Changing a nanobody against a Bacteroides DUF559 protein

The target is a DUF559 domain-containing protein from unclassified Bacteroides.

Target sequence: MNITEVNNNEYTHPAAERLWQMLKDRQVKDLFFFHHCRVGMYTLEFYCPAVYLAVELYNETDSSDIPDAEREEYLEDCYGIRIIRFGRQEVLDEPSHVQNEIVRQVEGRMFCEEEPKPHS

Starting nanobody, numbered sequentially rather than by an antibody scheme: QVQLQESGGGLVQAGDSLRLSCAASGRPLIQLAVGWFRQAPGKEREFVAASFIETYYADSVKGRFTISRNNAKNTVYLQMNSLKPEDTAVYYCVARDFPPGQNLDSPEDYDYWGQGTQVTVSS

A model of the two together, with the target as the first chain:
């Protein structure tokens, strides 16, 4: 079984590349993030399995780019995965704020005794 | 640098349940992919379950066994329900760094192994 990693032809928006540079190589609390990771029927853009946290981007200029409530409910209920989203321009303009929020979210989940059951 | 210690094995009757525990030390479990293998006498080590991106199970145990972890207690569990005589084996807790290698069901993918705990299921 091969682990899914970034090996696509660089169709990635600059904000996604910037975000990956913040997450890769265990830079966030020494935890590993996958890039484009399949979980069940969905693919997560950036995913840390150790704390069940996914990070995704949205395009602020596309009003149809809104959270998919059915997808979020499925990932939360079946896998305990929390998704946090950042705007593409937010990542480019305020990278320190984005990084600090990701660290905060990770830290809040690192030693929680009430972690969601991944399935049942 | 990671030590794994299994407990909870024993002798049970077919149809019973048993819960194995695996205490990890040396490193936090949140940095590790974890799993269980088993070995019956005279047989090769056989994949049972793994927890990393999601949970994975051998076909022979799907629906009966559940792997879970408690990161705060640094402990991995294997809940075994509806036990059968063919589940008789020494059960090993295993771990490795993320990301896992190419084959989660291969013993060579795991760097850290416990000493094992015997599970015997009588008919």
């Amino acid at each position: 079984m091969n682990i899914t990693e970034v090996n696509n032809n660089e169709y990635t928006h600059p904000a996604a590349e910037r975000l990956w540079q913040m997450l890769k190589d265990r830079q966030v609390k020494d935890l590993f993030f996958f890039h484009h990771c399949r979980v069940g029927m969905y693919t997560l853009e950036f995913y840390c399995p150790a704390v069940y946290l996914a990070v995704e981007l949205y395009n602020e200029t596309d009003s149809s780019d809104i959270p998919d409530a059915e997808r979020e409910e499925y990932l939360e209920d079946c896998y305990g995965i929390r998704i946090i989203r950042f705007g593409r321009q937010e990542v480019l303009d305020e990278p320190s704020h984005v990084q600090n929020e990701i660290v905060r979210q990770v830290e809040g989940r690192m030693f929680c005794e009430e972690e969601p059951k991944p399935h049942s | 640098q990671v030590q794994l210690q299994e407990s909870g094995g024993g002798l049970v009757q077919a149809g019973d349940s048993l819960r194995l525990s695996c205490a990890a030390s040396g490193r936090p479990l949140i940095q590790l992919a974890v799993g269980w293998f088993r070995q019956a006498p005279g047989k090769e080590r056989e994949f049972v379950a793994a927890s990393f991106i999601e949970t994975y199970y051998a076909d022979s145990v799907k629906g009966r066994f559940t792997i879970s972890r408690n990161n705060a207690k640094n402990t991995v569990y294997l809940q075994m329900n509806s036990l059968k005589p063919e589940d008789t084996a020494v059960y090993y807790c295993v771990a490795r760094d993320f990301p896992p290698g190419q084959n989660l069901d291969s013993p060579e993918d795991y760097d850290y192994w416990g000493q094992g705990t015997q599970v015997t299921v009588s008919s």

Every structure and binding outcome here is a computed prediction, not a measurement.

What happens when the starting nanobody, the first template, receives Gln31→Tyr in CDR1 and Phe52→Leu in CDR2? Predicted binding is weaker. Gln31 hydrogen-bonds to target Asp30 and Phe52 rests against target Ile3, whereas the variant cannot be placed reliably. This round cannot assign the loss to either change, and both are dropped.

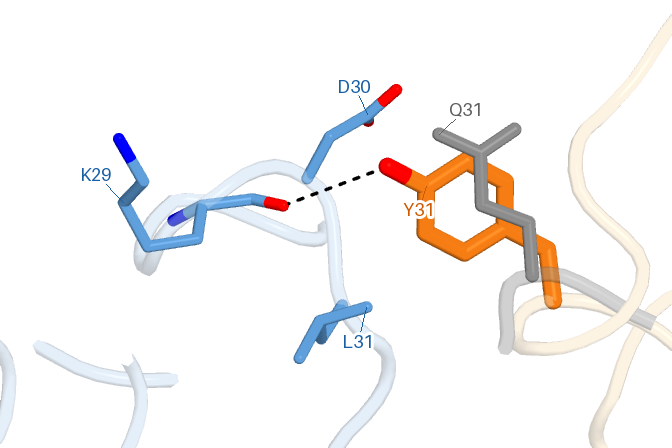
Gln31→Tyr beside target Lys29, Asp30 and Leu31, with the old side chain gray, the new one orange and target residues blue. These views use one predicted model apiece and draw its polar contacts as dashes; the text counts only contacts that most of the models share.

How do Thr55→Arg in CDR2 and Pro99→Arg in CDR3 fare? They bring a predicted gain and enter the template. Thr55 only grazes target His119, while the longer Arg55 hydrogen-bonds to target Tyr52. Arg99 trades proline's packing on target Phe32 for a faint touch on Phe34. The new bond may help, but the two changes are not tested separately.

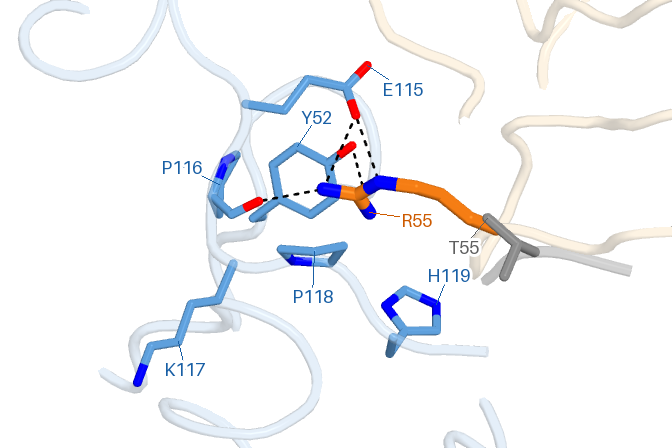
Thr55→Arg near target Tyr52 and His119.

What follows from Glu54→Gly in CDR2 with Phe98→Ala in CDR3? Predicted binding is much weaker, so the template stays. Glu54 lies against target Val39 and Tyr79 and hydrogen-bonds to the Gly40 backbone, while Phe98 covers target Phe32, Pro49 and Ala50. Cutting back both side chains probably removes important anchors, and no dependable binding arrangement emerges.

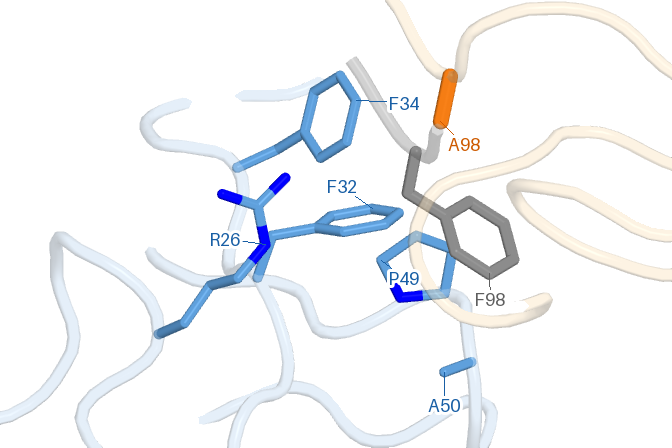
Phe98→Ala with target Phe32, Phe34, Pro49 and Ala50.

What does Phe52→Leu do alone? Predicted binding is stronger, and the change is kept. In this template Phe52 merely brushes target Pro49, whereas Leu52 settles against target Ile3. Nanobody Ala72 also gains contact with target Phe111, suggesting that the smaller hydrophobic side chain lets the surfaces fit better.

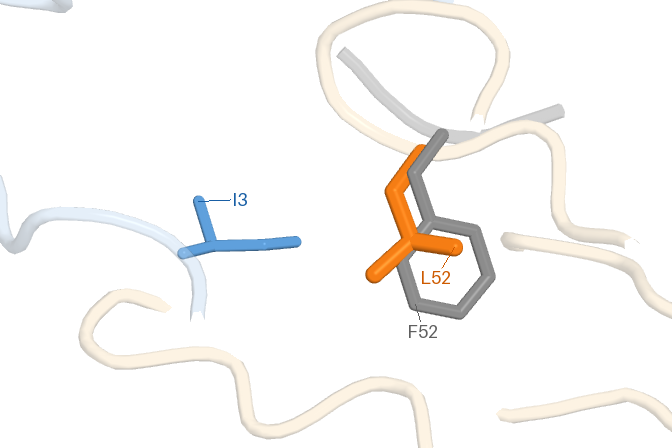
Phe52→Leu beside target Ile3.

How does CDR2 respond to Ser51→Gly and Tyr56→Leu? The result is a predicted loss, and neither is retained. Ser51 skims target Tyr52 and Tyr56 leans on target Ile3, but neither replacement holds a lasting contact, perhaps for lack of reach. Nanobody Ala72 also leaves target Phe111.

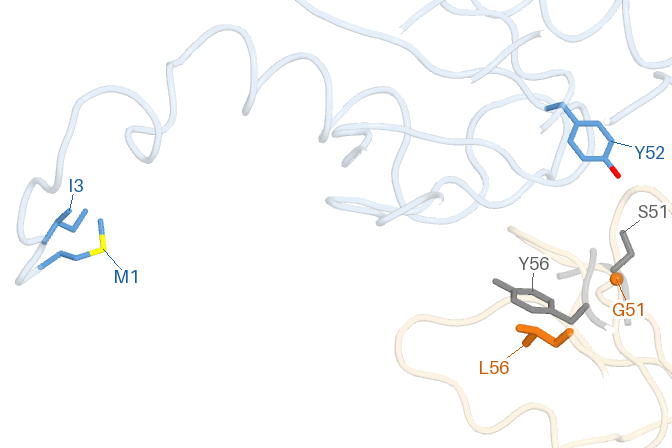
Tyr56→Leu and Ser51→Gly with target Met1, Ile3 and Tyr52.

What comes of Ile53→Val in CDR2 together with Asp97→Glu and Phe98→Tyr in CDR3? A predicted gain makes this the new template. Val53 keeps isoleucine's contacts with target Phe34 and Cys37 and adds Val39. Glu97 preserves the salt bridge to target Arg26, and Tyr98 the aromatic packing on target Phe32, Phe34 and Pro49. Elsewhere, nanobody Glu54 regains its bond to the target Gly40 backbone, while nanobody Ile30, Arg55 and Ala72 part from target Val51, Tyr52 and Phe111, respectively. These conservative changes may refine the fit, but none can be credited alone.

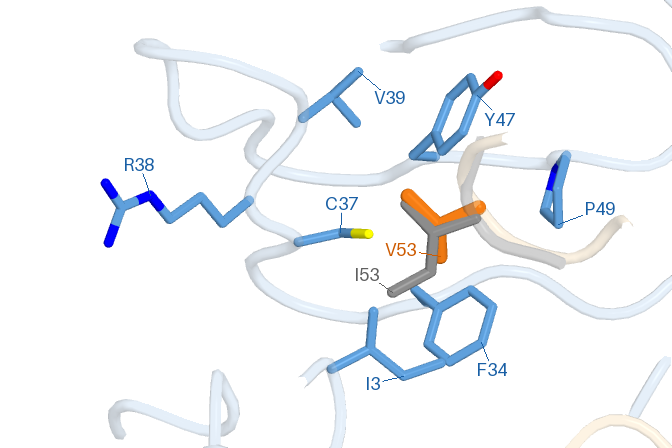
Ile53→Val among target Phe34, Cys37 and Val39.

What if Val53→Ile, Glu97→Asp and Arg99→Pro restore the starting residues? Predicted binding is weaker, and the template stands. Ile53 loses target Val39 but hydrogen-bonds to the Tyr47 backbone, Asp97 keeps the salt bridge, and Pro99 sits more firmly on target Phe32 and Phe34 than arginine does. Nanobody Arg55 recovers its bond to target Tyr52, while nanobody Glu54 loses its bond to target Gly40. These mixed shifts do not clearly explain the loss.

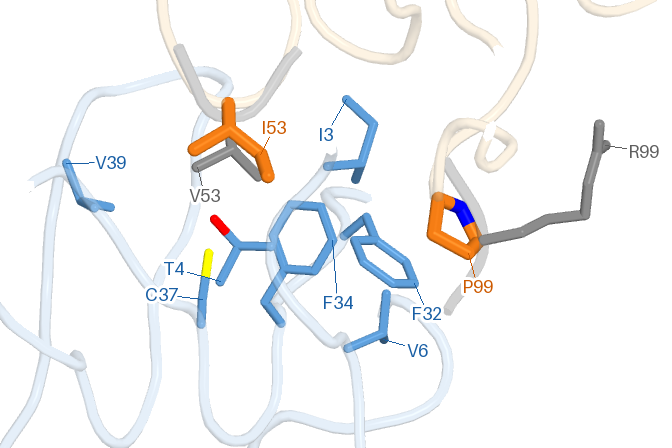
Val53→Ile and Arg99→Pro with target Phe32, Phe34, Cys37 and Val39.

What is the effect of Pro100→Ser in CDR3? Predicted binding is about the same, and proline stays. Packing against target Phe32 gives way to a hydrogen bond with target Glu5, plausibly an even trade.

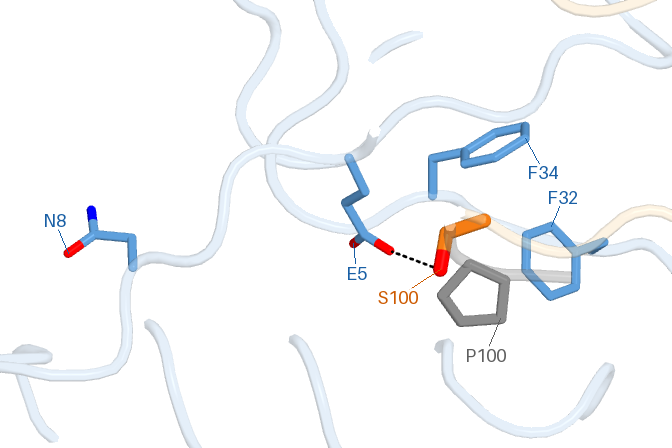
Pro100→Ser near target Glu5 and Phe32.

How does Tyr98→Gly turn out? It causes a large predicted loss and is discarded. The tyrosine ring lies across target Phe32, Phe34 and Pro49, and with glycine the nanobody has no convincing placement. This isolated change suggests that the side chain anchors the nanobody on that hydrophobic patch.

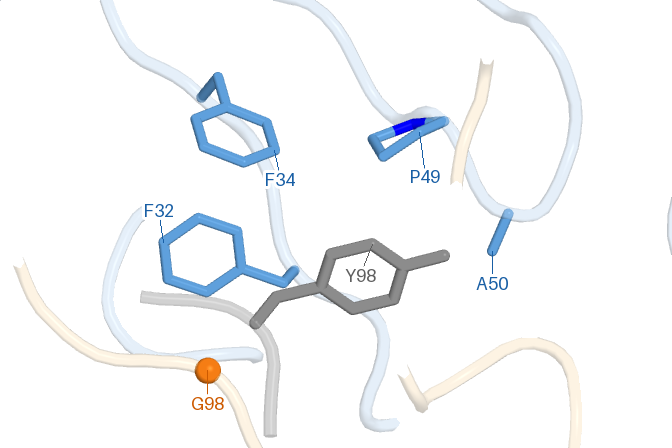
Tyr98→Gly, overlaid on the template's pose, with target Phe32, Phe34 and Pro49.

What about Pro100→Leu with Gly101→Leu in CDR3? Predicted binding is weaker, leaving the template as it is. Leu100 only grazes target Glu5 and Phe32, where proline packs against the latter. Position 101 goes from no stable contact to brushing target Glu5, and nanobody Gln31 loses its packing on target Asp30. Proline and glycine may support a loop shape that the leucine pair disturbs.

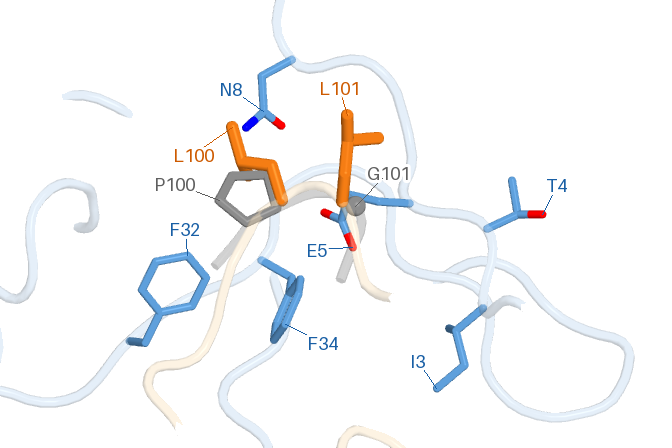
Pro100→Leu and Gly101→Leu near target Glu5 and Phe32.

Where does Val53→Asp lead? It leads to a large predicted loss, so valine remains. Aspartate still meets target Phe34 and Cys37 but no longer Val39. Burying a charge among these nonpolar residues is probably costly, and new contacts from nanobody Arg55 and Asn70 to target Lys117 and Glu113 do not compensate.

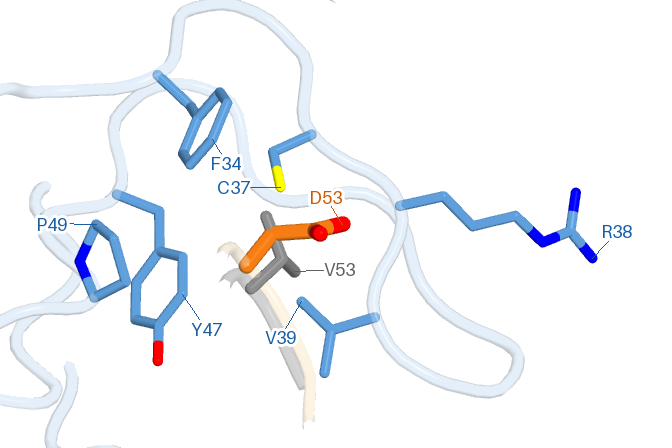
Val53→Asp among target Phe34, Cys37 and Val39.

How does Gln31→Tyr fare when paired with Asp105→Pro in CDR3? Predicted binding is stronger, and both join the template. Tyr31 gives up glutamine's hydrogen bond to target Asp30 but spreads its packing from Asp30 onto Leu31, which nanobody Ile30 leaves. Nanobody Glu54 and Gln102 gain hydrogen bonds to target Tyr79 and the Arg38 backbone, respectively, while nanobody Arg55 loses one to the target Pro116 backbone. Position 105 has no lasting contact before or after, though proline might stiffen the loop. Since Tyr31 also appears in the first round's loss, it cannot simply take the credit.

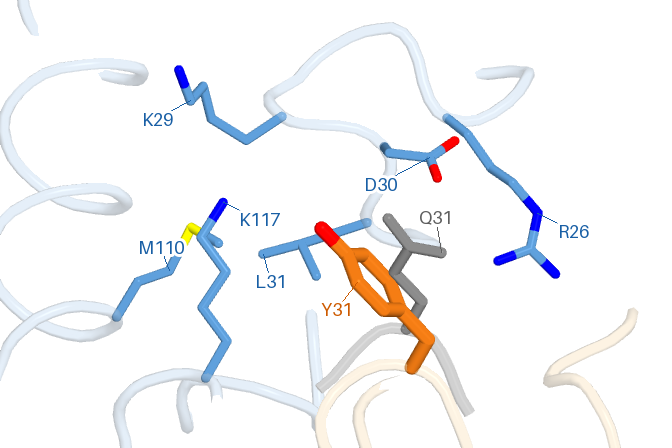
Gln31→Tyr beside target Asp30 and Leu31.

What do Ile30→Ser and Tyr31→Trp do in CDR1? They give a large predicted loss and are dropped. Ile30 presses against target Met110, which serine scarcely reaches, and Trp31 keeps target Asp30 but loses Leu31. The hydrogen bonds from nanobody Glu54 and Gln102 also disappear, so poorer hydrophobic packing here may loosen the wider interface.

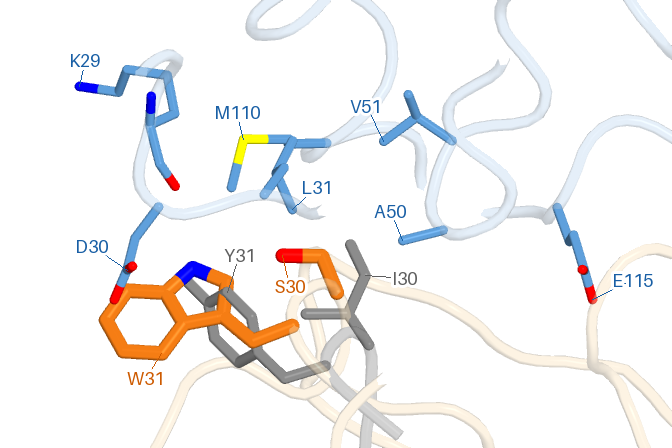
Tyr31→Trp and Ile30→Ser with target Asp30, Leu31 and Met110.

What results from Arg27→Tyr in CDR1 with Pro100→Tyr? Predicted binding is essentially unchanged, and the template is retained. Tyr27 removes a positive charge near target Arg26 but finds no steady partner. Tyr100 keeps target Phe32, adds Phe34 and hydrogen-bonds to the His35 backbone, while nanobody Gln102 loses its bond to target Arg38. The contacts leave unclear why these apparent advantages bring no gain.

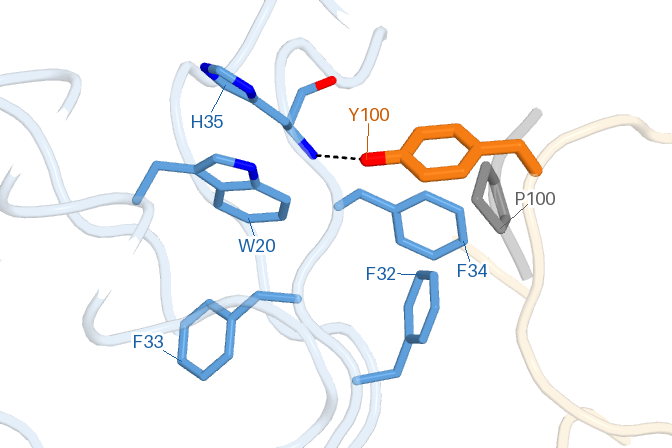
Pro100→Tyr near target Phe32, Phe34 and His35.

How does the template respond to Tyr31→Gly and Tyr98→Leu? Predicted binding is far weaker, so both tyrosines stay. Gly31 loses target Asp30 and Leu31 and only skims Ala50. Leu98 keeps its backbone hydrogen bond to target Arg26 and its packing on Phe32 and Phe34, but misses Pro49. The nanobody shifts, suggesting that one or both rings help hold it in place.

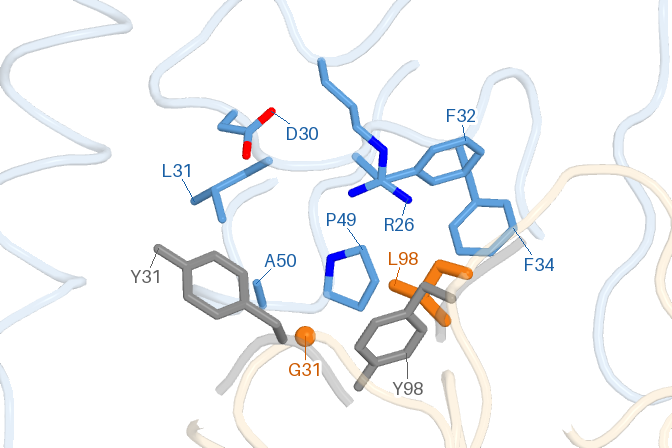
Tyr98→Leu and Tyr31→Gly with target Asp30, Leu31, Phe32, Phe34 and Pro49.

What happens with Tyr98→Val and Arg99→Gln? The predicted loss is large, and neither is kept. Val98 retains the backbone bond and both target phenylalanines but loses target Pro49, while Gln99 brushes only target Phe32 where arginine also brushes Phe34. The nanobody moves, losing hydrogen bonds to target Tyr79 and Arg38. A small hydrophobic side chain seems insufficient at 98, although Gln99 may contribute.

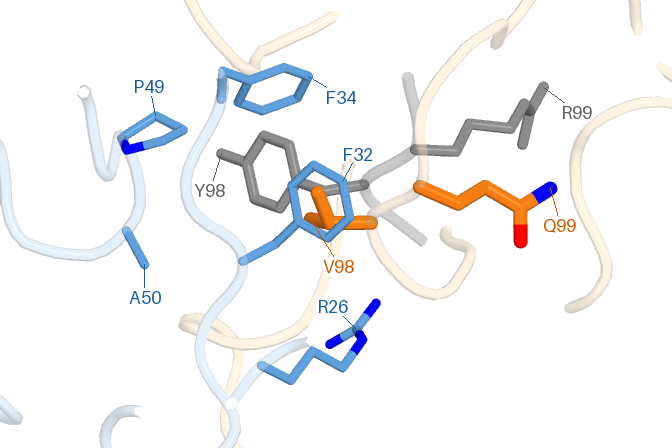
Tyr98→Val and Arg99→Gln with target Arg26, Phe32, Phe34 and Pro49.

What does Glu54→Asn do? Predicted binding is weaker, and glutamate stays. Asn54 still rests on target Tyr79 but lacks the hydrogen bonds to that residue and the target Gly40 backbone. Those bonds probably depend on glutamate's reach and charged tip.

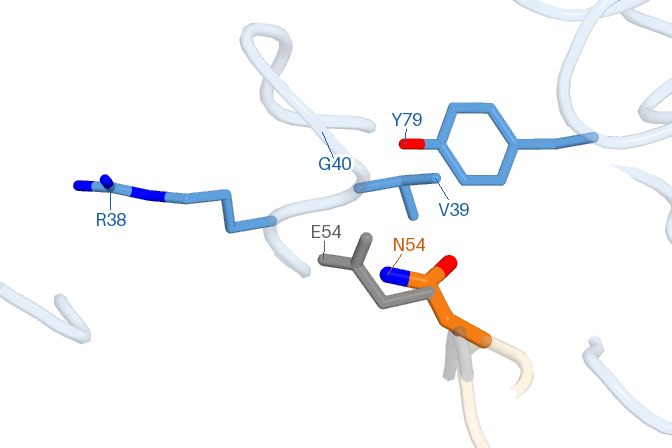
Glu54→Asn near target Gly40 and Tyr79.

And what comes of Glu97→Gly? A large predicted loss leaves the template unchanged. Glu97 only lightly touches target Arg26 here, yet the variant has no reliable placement. That faint contact does not explain the result. The charge pairing seen in earlier templates may still matter, or glycine may make CDR3 too flexible.

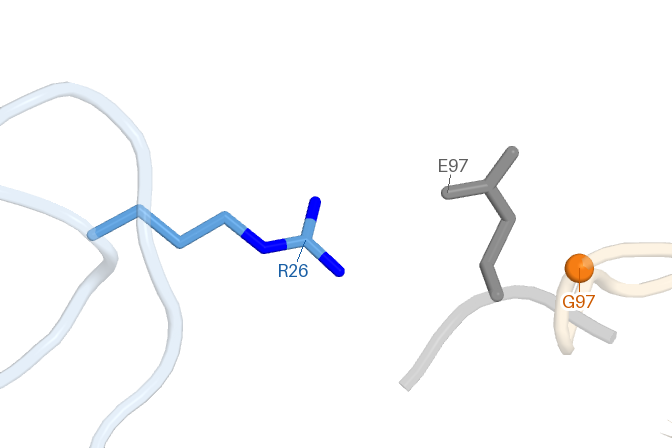
Glu97→Gly beside target Arg26.

The best design carries Gln31→Tyr, Phe52→Leu, Ile53→Val, Thr55→Arg, Asp97→Glu, Phe98→Tyr, Pro99→Arg and Asp105→Pro. Its predicted binding is much stronger than that of the starting nanobody, and its interface is modelled with moderate confidence.

Best design: QVQLQESGGGLVQAGDSLRLSCAASGRPLIYLAVGWFRQAPGKEREFVAASLVERYYADSVKGRFTISRNNAKNTVYLQMNSLKPEDTAVYYCVAREYRPGQNLPSPEDYDYWGQGTQVTVSS

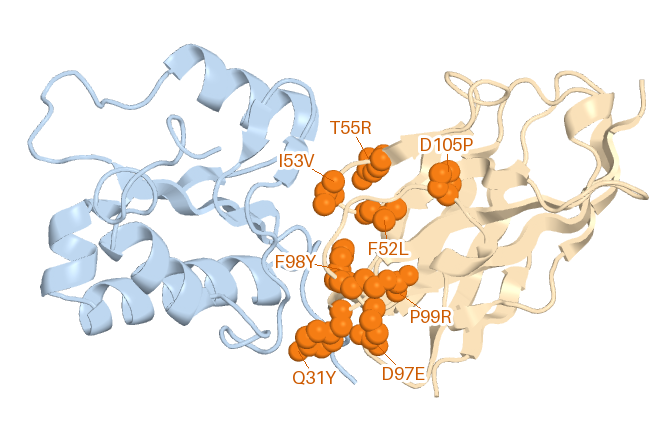
The final complex, with the target pale blue, the nanobody pale orange and side chains that differ from the start as orange spheres.

The predictions favor a binder with an aromatic ring at 98 spanning target Phe32, Phe34 and Pro49, and a compact nonpolar residue at 53 against target Phe34 and Cys37. They also favor glutamate at 54, bonding to target Gly40 and Tyr79, and an acidic residue at 97 near target Arg26. Leucine is preferred to phenylalanine at 52 when changed alone. In CDR1, Ile30 on target Met110 and Tyr31 on target Asp30 and Leu31 appear useful, though that evidence comes from paired changes. Binder position 100 is more tolerant, accepting serine or, alongside Tyr27, tyrosine.

The predictions argue against aspartate at 53, shorter side chains at 54, glycine at 97 and smaller, nonaromatic residues at 98. They also disfavor the binder pairs Ser30 with Trp31, Gly51 with Leu56, and Leu100 with Leu101.